# Mutating a minibinder against Rhizobium IalB

The target is the invasion associated locus B (IalB) protein from Rhizobium.

Target sequence: MQKFDDWYYRCIDGKAADGAALTSCEVAQIATVKQGDQDVNILTLAVAKVLAPTATDKKATKQPASELVLTTLVPLNMYLPAGISIDASDKQVVQLAYRNCNQAGCWAQQKLDAKMVSALSKAADGTGHVQMMNGQKVNIKFSLKGLSAALDALQKAASN

Starting binder sequence: SSYRASPFLYAFQLAQHMAASLSEEKQEKAFAYFDRKMDEYMQKGEEEFYNMSDEEIKKFVENVLDEFLKENQ

This is the structural model for those sequences.
């Protein structure tokens, strides 16, 4: 596992649903908040490049377009209609809708376009915003330092 | 321990990559199946999932998707 400032990059070799070999890579960070004397994990962020692991093509077809997908995990008891918003510095750059909740927490995903990637790559500080079921709004600070380099590594791994 | 603080998100990312060749409809069904199996495993004790190695997490995800494919052709 490699670290790019505050972002952790790892890959593992596995098997796709169609039986083909694949390499699964992600870049991730956990944001915590203080609760008394302890740090509590409250926002997990991970970015992965989504590729078709077996793009069976007929030699005339183009490689499927790859895309970066941000996945977040927050604790239960969120106000789901508010989703999760992410700021780069003081400007909102990503809005995520929740997909589902299970015992691990509430999950949200958003495809990252070039503008979102550029904005996240230019900033040093990120903030996640969530709303609790009780109406309380929570701002969760995290670092964007090293994300640009980690995303470069993520995209190069998938090119081979 | 080291940075493994979200084995659940790691397992989800693996499932996403392994299911990427499925149709969008089958991916949605596979993720619902995966969510249920994760919850079933967590009923044994959340701590056991946190103690899984990366290879054990990978094997868990592969087994779940293999089961899904057998049941949902």

All structures and binding outcomes here come from computation, and none has been measured.

## Trial 1: Y10L/E62N

Y10L/E62N is a probable wash for binding. In binder helix 1, leucine covers the same target residues as tyrosine (R10, I12 and E26), suggesting that a ring is optional here. In helix 3, N62 loses the glutamate's hydrogen bond to the target's K15 backbone. The starting design remains the parent, the best design so far, on which each trial builds.

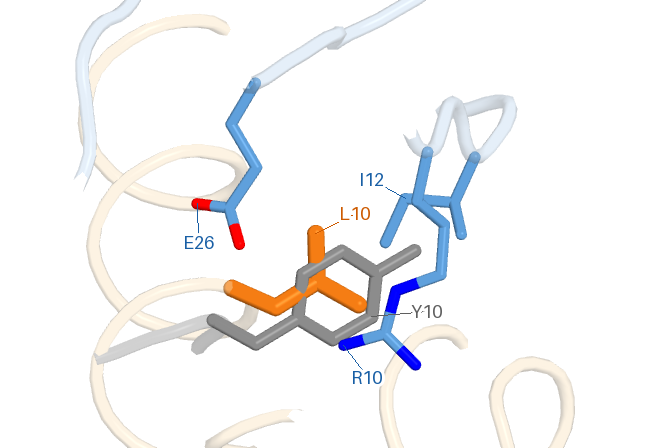
Y10L beside target R10, I12 and E26, with the old side chain gray, the new one orange and target residues blue. Throughout, dashed lines are the polar contacts of just the one model drawn; the discussion ignores those that don't recur across predictions.

## Trial 2: Y10D/H17L

With Y10D/H17L in place, the binder is predicted to bind far worse, and no reliable complex emerges. Aspartate would put a negative charge near target E26, while leucine cannot make histidine's hydrogen bonds to target S24 and the K49 backbone. Either could be responsible, and both are discarded.

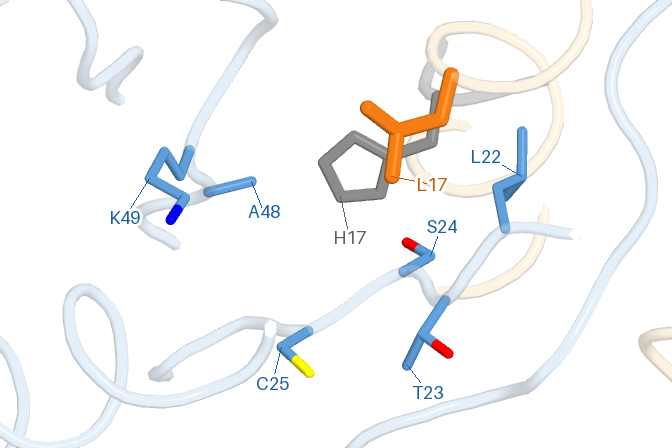
H17L with target S24, K49 and their neighbors.

## Trial 3: Q13V/S21F

Owing to Q13V/S21F, the modelled complex weakens greatly, and its arrangement becomes uncertain. Binder Q13 lies loosely against the target's strands near E26, where valine offers no polar group and also suits a helix poorly. Phenylalanine adds bulk to the loop after helix 1, near target A17 and D18. Their effects cannot be separated, and neither is kept.

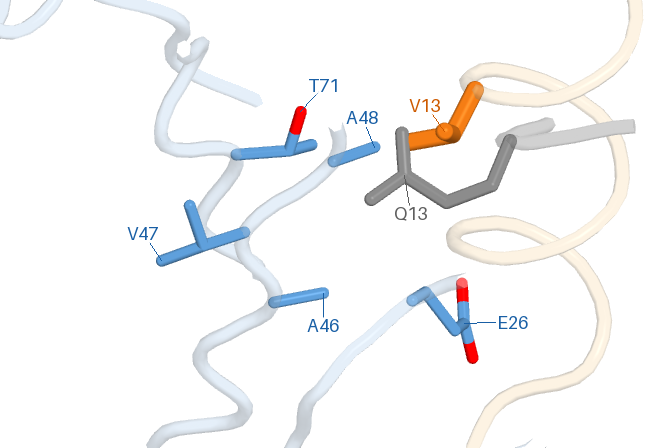
Q13V with target E26, A46, V47, A48 and T71.

## Trial 4: Y3L/D39G

Predicted binding under Y3L/D39G is preserved. Binder Y3 touches target M1, Y8, Q29 and I30, whereas leucine reaches only Y8. In helix 2, glycine gives up the aspartate's hydrogen bond to the target's Q103 backbone. These contacts seem dispensable, but nothing is gained and the parent stands.

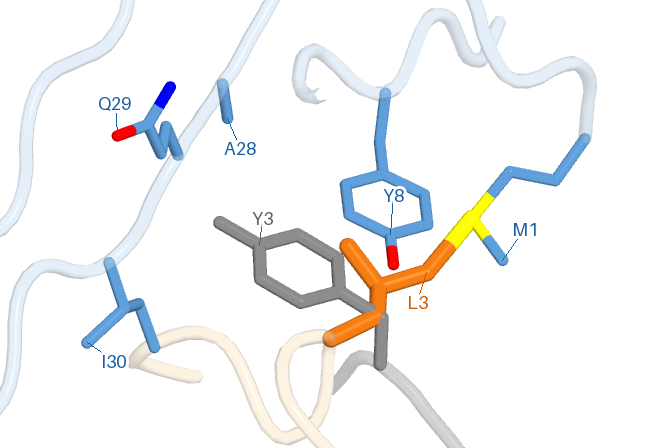
Y3L with target M1, Y8, A28, Q29 and I30.

## Trial 5: L9R/K58I

L9R/K58I is computed to be binding-neutral, although the binder shifts position. Arginine leaves the leucine's largely nonpolar seat on target T44, A46, T71 and W107 and only grazes E26. In helix 3, I58 loses the lysine's contacts with target I12 and D13. The contacts do not explain why these losses cost so little. The parent is unchanged.

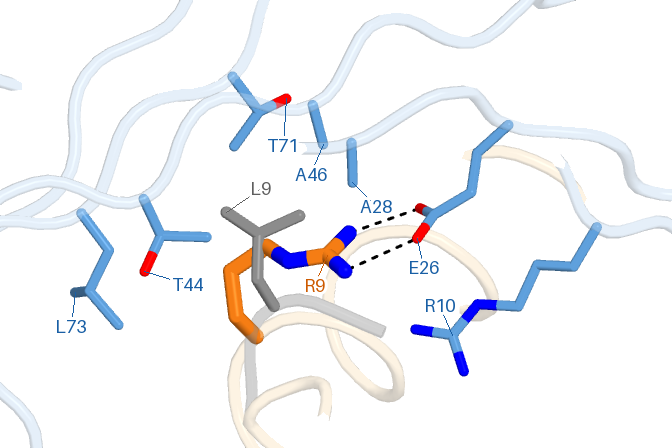
L9R with target E26, T44, A46, T71 and nearby residues.

## Trial 6: Q13L/L22S/K58G

Q13L/L22S/K58G brings a probable large impairment of binding, with no dependable placement of the binder. Position 13 again turns nonpolar near target E26. Serine removes the binder loop's hydrophobic cover for target A17, and glycine both strips away the side chain against target I12 and may loosen helix 3. The cause is unresolved, and all three are dropped.

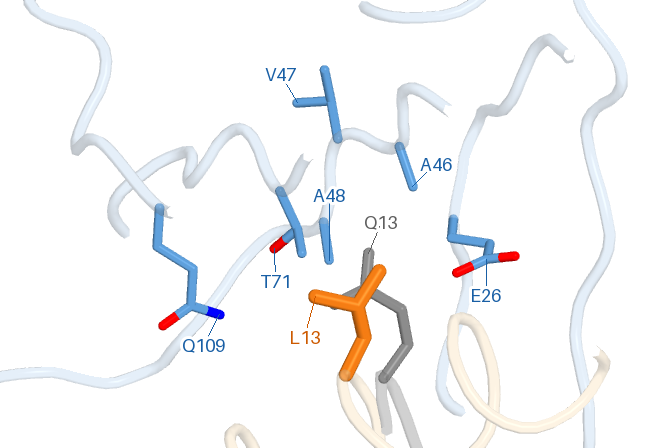
Q13L with target E26, A48, T71, Q109 and nearby residues.

## Trial 7: F8D/M18I/A20V

Carrying F8D/M18I/A20V, the binder is expected to bind much worse, and its contacts cannot be read reliably. Aspartate replaces a ring that rests against target A104 and W107, a poor setting for a charge. The other mutations put beta-branched residues near the end of helix 1, by target A16 and L51, and may strain it. None is retained.

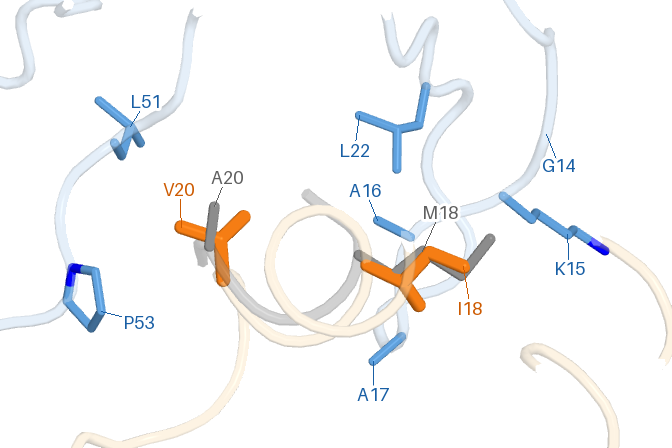
M18I and A20V with target A16, A17, L22, L51, P53 and nearby residues.

## Trial 8: L9K/D39S

With L9K/D39S, the predicted complex weakens sharply and has no well-defined arrangement. Lysine brings charge to the leucine's seat by target A46 and W107, while serine shortens the side chain that bonds to the target's Q103 backbone. Since position 39 tolerated glycine, lysine is the likelier cause, though the tolerated arginine in trial 5 shows that charge alone is no explanation. The parent stays.

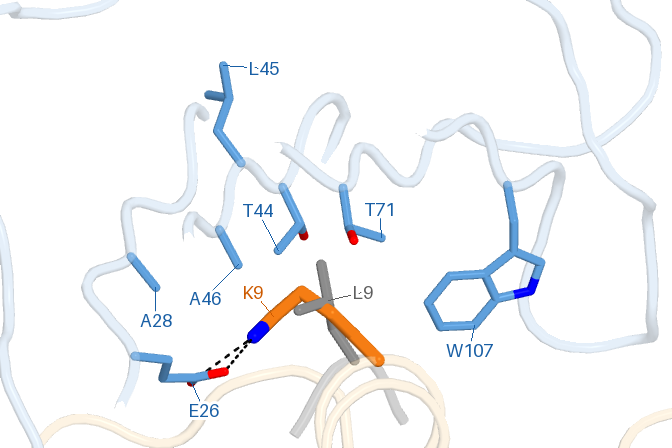
L9K with target T44, A46, T71, W107 and nearby residues.

## Trial 9: S21P

Modelled binding under S21P is improved. Serine only brushes target A17 and D18, whereas proline settles against A16 and D18. Its compact ring may also stiffen the binder loop in a shape that fits this target loop. As the sole mutation, S21P earns the credit and joins the parent.

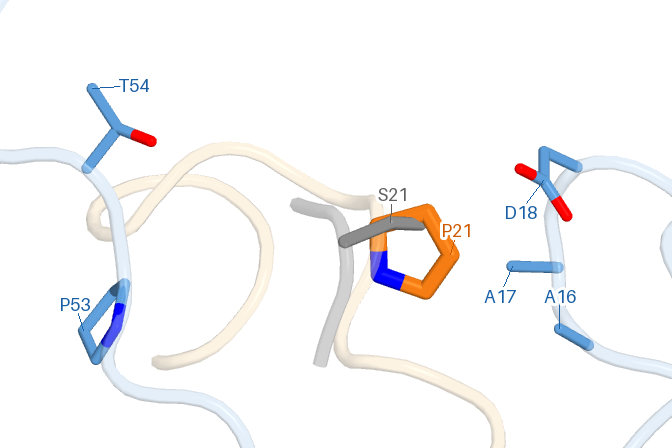
S21P with target A16, A17, D18, P53 and T54.

## Trial 10: Y10F/Q13N

Y10F/Q13N is a predicted gain for binding. Phenylalanine keeps the contacts with target R10 and E26, adds I12, and hydrogen bonds to E26 through its backbone. Asparagine turns the glutamine's loose contacts into a hydrogen bond to target E26 and a close fit against A48. A shorter amide may suit this space better, but the credit is shared, and both enter the parent.

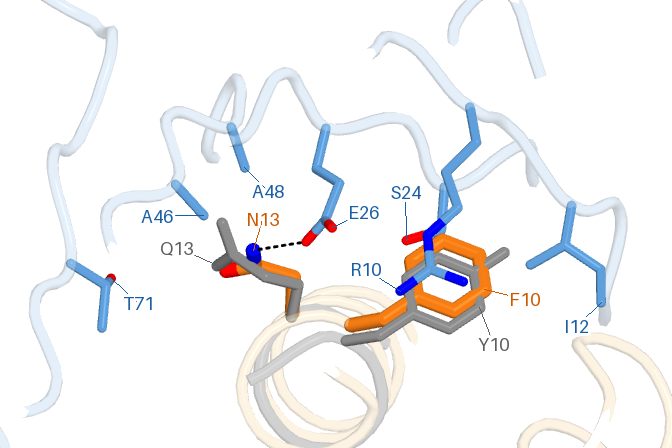
Y10F and Q13N with target R10, I12, E26, A48 and nearby residues.

## Trial 11: M18L

M18L probably makes no real difference to binding. Leucine keeps the methionine's contact with target L22 and the backbone hydrogen bond to target A17, and also reaches G14, K15 and A16. Wider contact does not always bring a predicted benefit, and the parent keeps methionine.

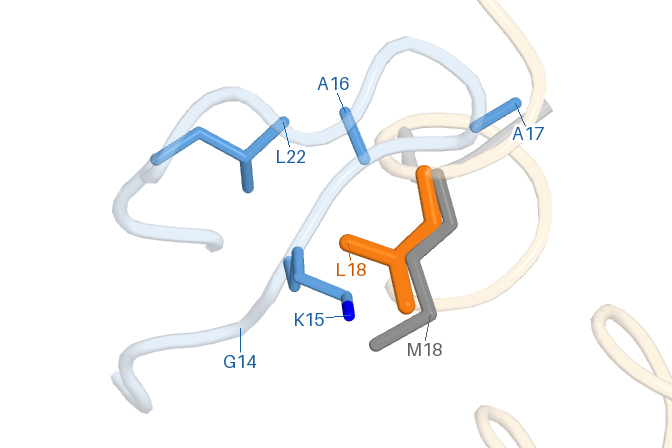
M18L with target G14, K15, A16, A17 and L22.

## Trial 12: H17N/M42L

With H17N/M42L, the binder is predicted to bind about the same. Asparagine preserves the hydrogen bond to target S24, but loses histidine's contact with target L22 and its bond to the K49 backbone. In helix 2, leucine meets target Q103 and A104 just as methionine does. The pair is not carried forward.

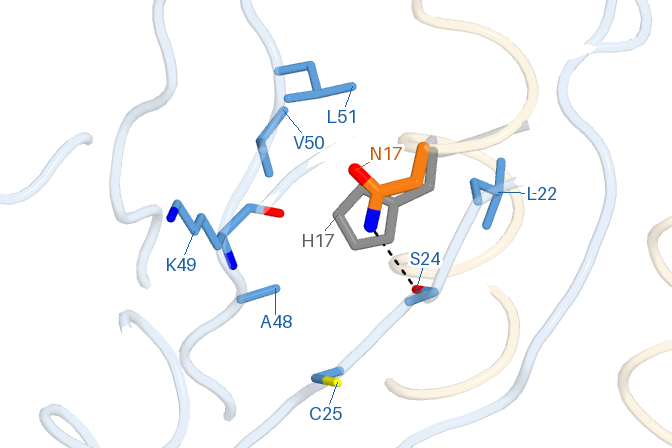
H17N with target L22, S24, K49, L51 and nearby residues.

## Trial 13: L14F/M42L

Owing to L14F/M42L, the computed complex strengthens. Binder L14 touches target I12 and S24, and the broader phenylalanine extends to G14 and L22 as well. Binder L42 again reproduces the methionine's contacts. Better coverage at position 14 is the likelier explanation, though it is not tested alone. Both mutations join the parent.

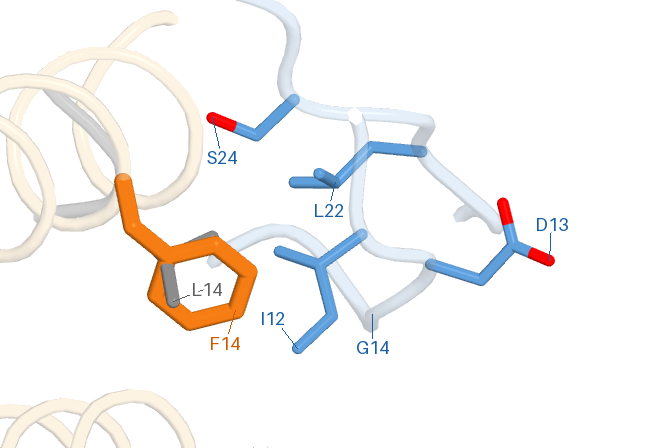
L14F with target I12, D13, G14, L22 and S24.

## Trial 14: S2P/Q43E

Expected binding under S2P/Q43E is unchanged. Neither serine nor proline at the binder's N-terminal end holds a lasting contact. In helix 2, glutamate forms a hydrogen bond to target Q103, which glutamine only skims. A bond at the interface edge may offer little over one to water, and the parent stands.

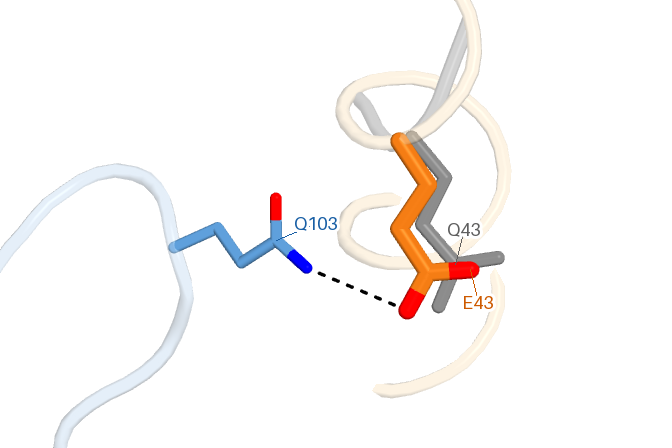
Q43E with target Q103.

## Trial 15: S2P/F8L

S2P/F8L is binding-neutral in the prediction. Proline makes only glancing contact with target I30. Binder F8 spans target L73, A104 and W107, while leucine retains just W107. A smaller hydrophobic side chain apparently suffices here, but neither mutation is adopted.

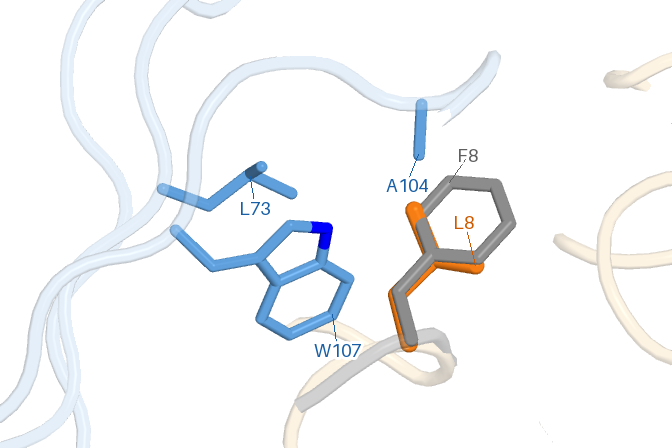
F8L with target L73, A104 and W107.

## Trial 16: P7N/H17N/Q43E

P7N/H17N/Q43E yields a probable improvement in binding. Early in helix 1, N7 hydrogen bonds to target R10, where proline had no stable contact. Binder N17 keeps histidine's bonds to target S24 and the K49 backbone and adds one to the L51 backbone, its amide suiting the exposed strand. E43 only grazes target Q103.

H17N and Q43E each appeared in neutral pairs, which hints at P7N, but N17 also bonds more extensively here than before. No single mutation can be credited, and all three enter the parent.

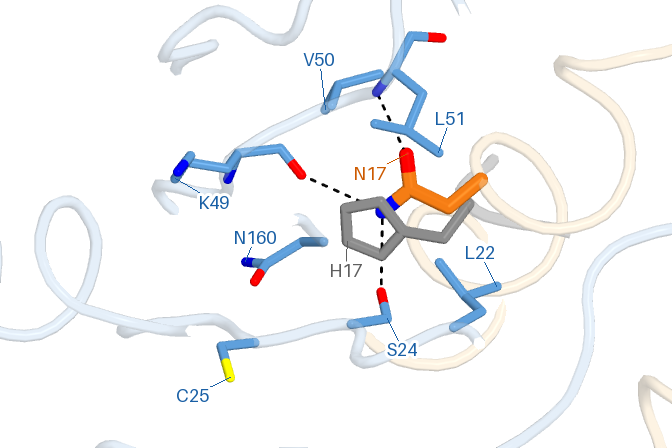
H17N with target L22, S24, K49, V50, L51 and nearby residues.

## Trial 17: S2P/M18L/Y50L

With S2P/M18L/Y50L, the binder is expected to bind worse. Proline remains marginal, and leucine at 18 again spreads over target G14, K15, A16 and L22. In helix 2, L50 loses tyrosine's faint contact with target A104, and elsewhere binder N13 trades its bond to target E26 for one to Q109. The first two mutations were tolerated earlier, so Y50L may be disturbing the binder's own packing, but this is unproven. All are dropped.

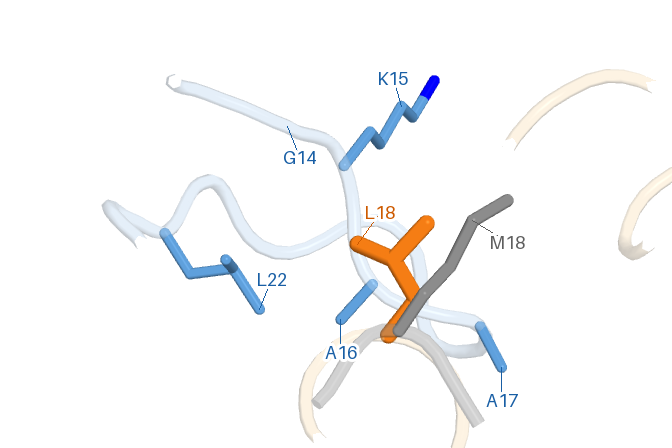
M18L with target G14, K15, A16, A17 and L22.

## Trial 18: A5M/P21L

Under A5M/P21L, the modelled complex weakens. Methionine adds target T44 to the alanine's contact with I30, while binder Y3 loses touch with target Y8 and R10. Leucine abandons the proline's place against target A16 and D18 for P64. Giving up the helpful proline is a plausible cause, though A5M may contribute. The parent is retained.

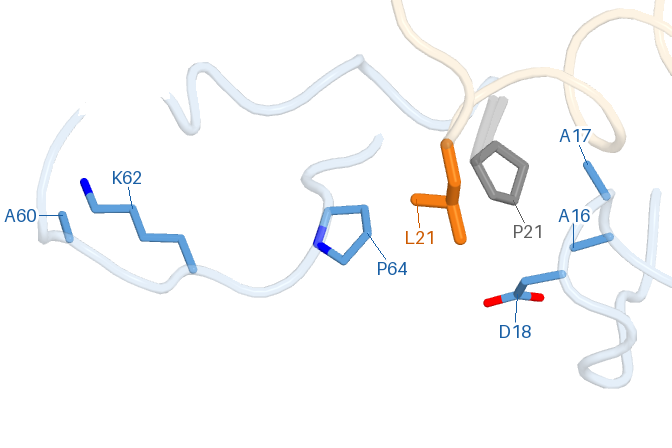
P21L with target A16, A17, D18, P64 and nearby residues.

## Trial 19: D39S

Predicted binding under D39S is maintained. Serine loses the aspartate's hydrogen bond to the target's Q103 backbone and its close contact with N102 and Q103, and binder D35 loses its bond to N102. These helix 2 contacts appear to matter little, which strengthens the suspicion against L9K in trial 8. The parent keeps aspartate.

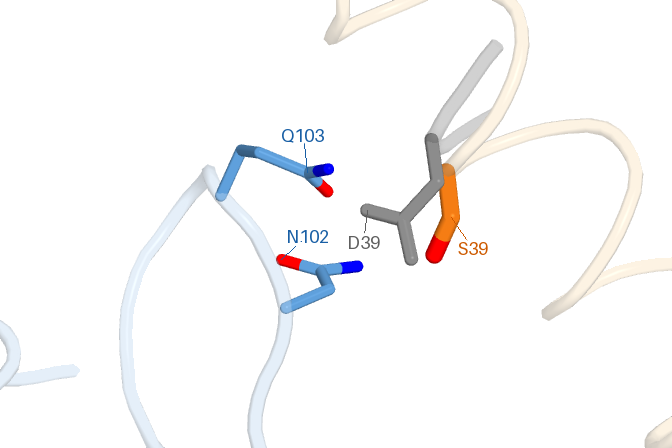
D39S with target N102 and Q103.

## What the target asks of a binder

The best design comes from trial 16 and carries P7N/Y10F/Q13N/L14F/H17N/S21P/M42L/Q43E. It is predicted to bind far better than the starting design, with a confidently modelled interface.

Final binder sequence: SSYRASNFLFAFNFAQNMAAPLSEEKQEKAFAYFDRKMDEYLEKGEEEFYNMSDEEIKKFVENVLDEFLKENQ

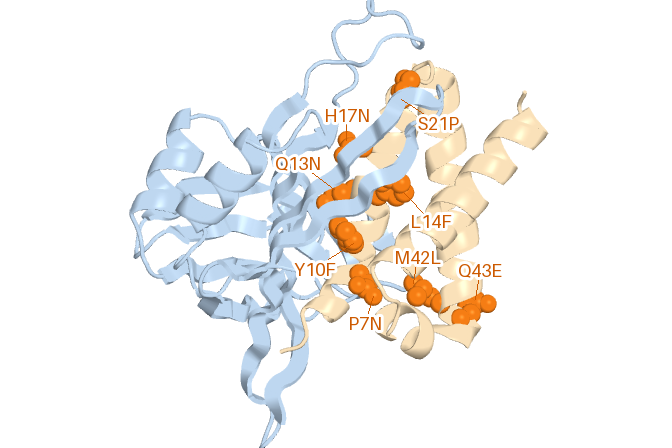
The final complex, with the target pale blue, the binder pale orange and side chains that differ from the start as orange spheres.

The predictions favor an interface carried by binder helix 1 lying across the target's strands. Hydrophobic residues at binder positions 8, 9 and 12 cover the area around target L73 and W107, while phenylalanines at 10 and 14 flank target I12. Leucine is tolerated at 8 and 10.

Among these, the predictions favor short amides: binder N7 for target R10, N13 for E26, and N17 for S24 and the backbone of K49 and L51. Proline at binder position 21, against target A16 and D18, is the only gain isolated to one mutation. Positions 3, 39 and 43 appear more forgiving, and extra contact at 18 brings no predicted benefit.

The predictions argue against aspartate at binder positions 8 or 10, lysine at 9, nonpolar replacements at 13 or 17, and bulky residues at 21. Each of these was tried only alongside other mutations, so the warnings remain inferences.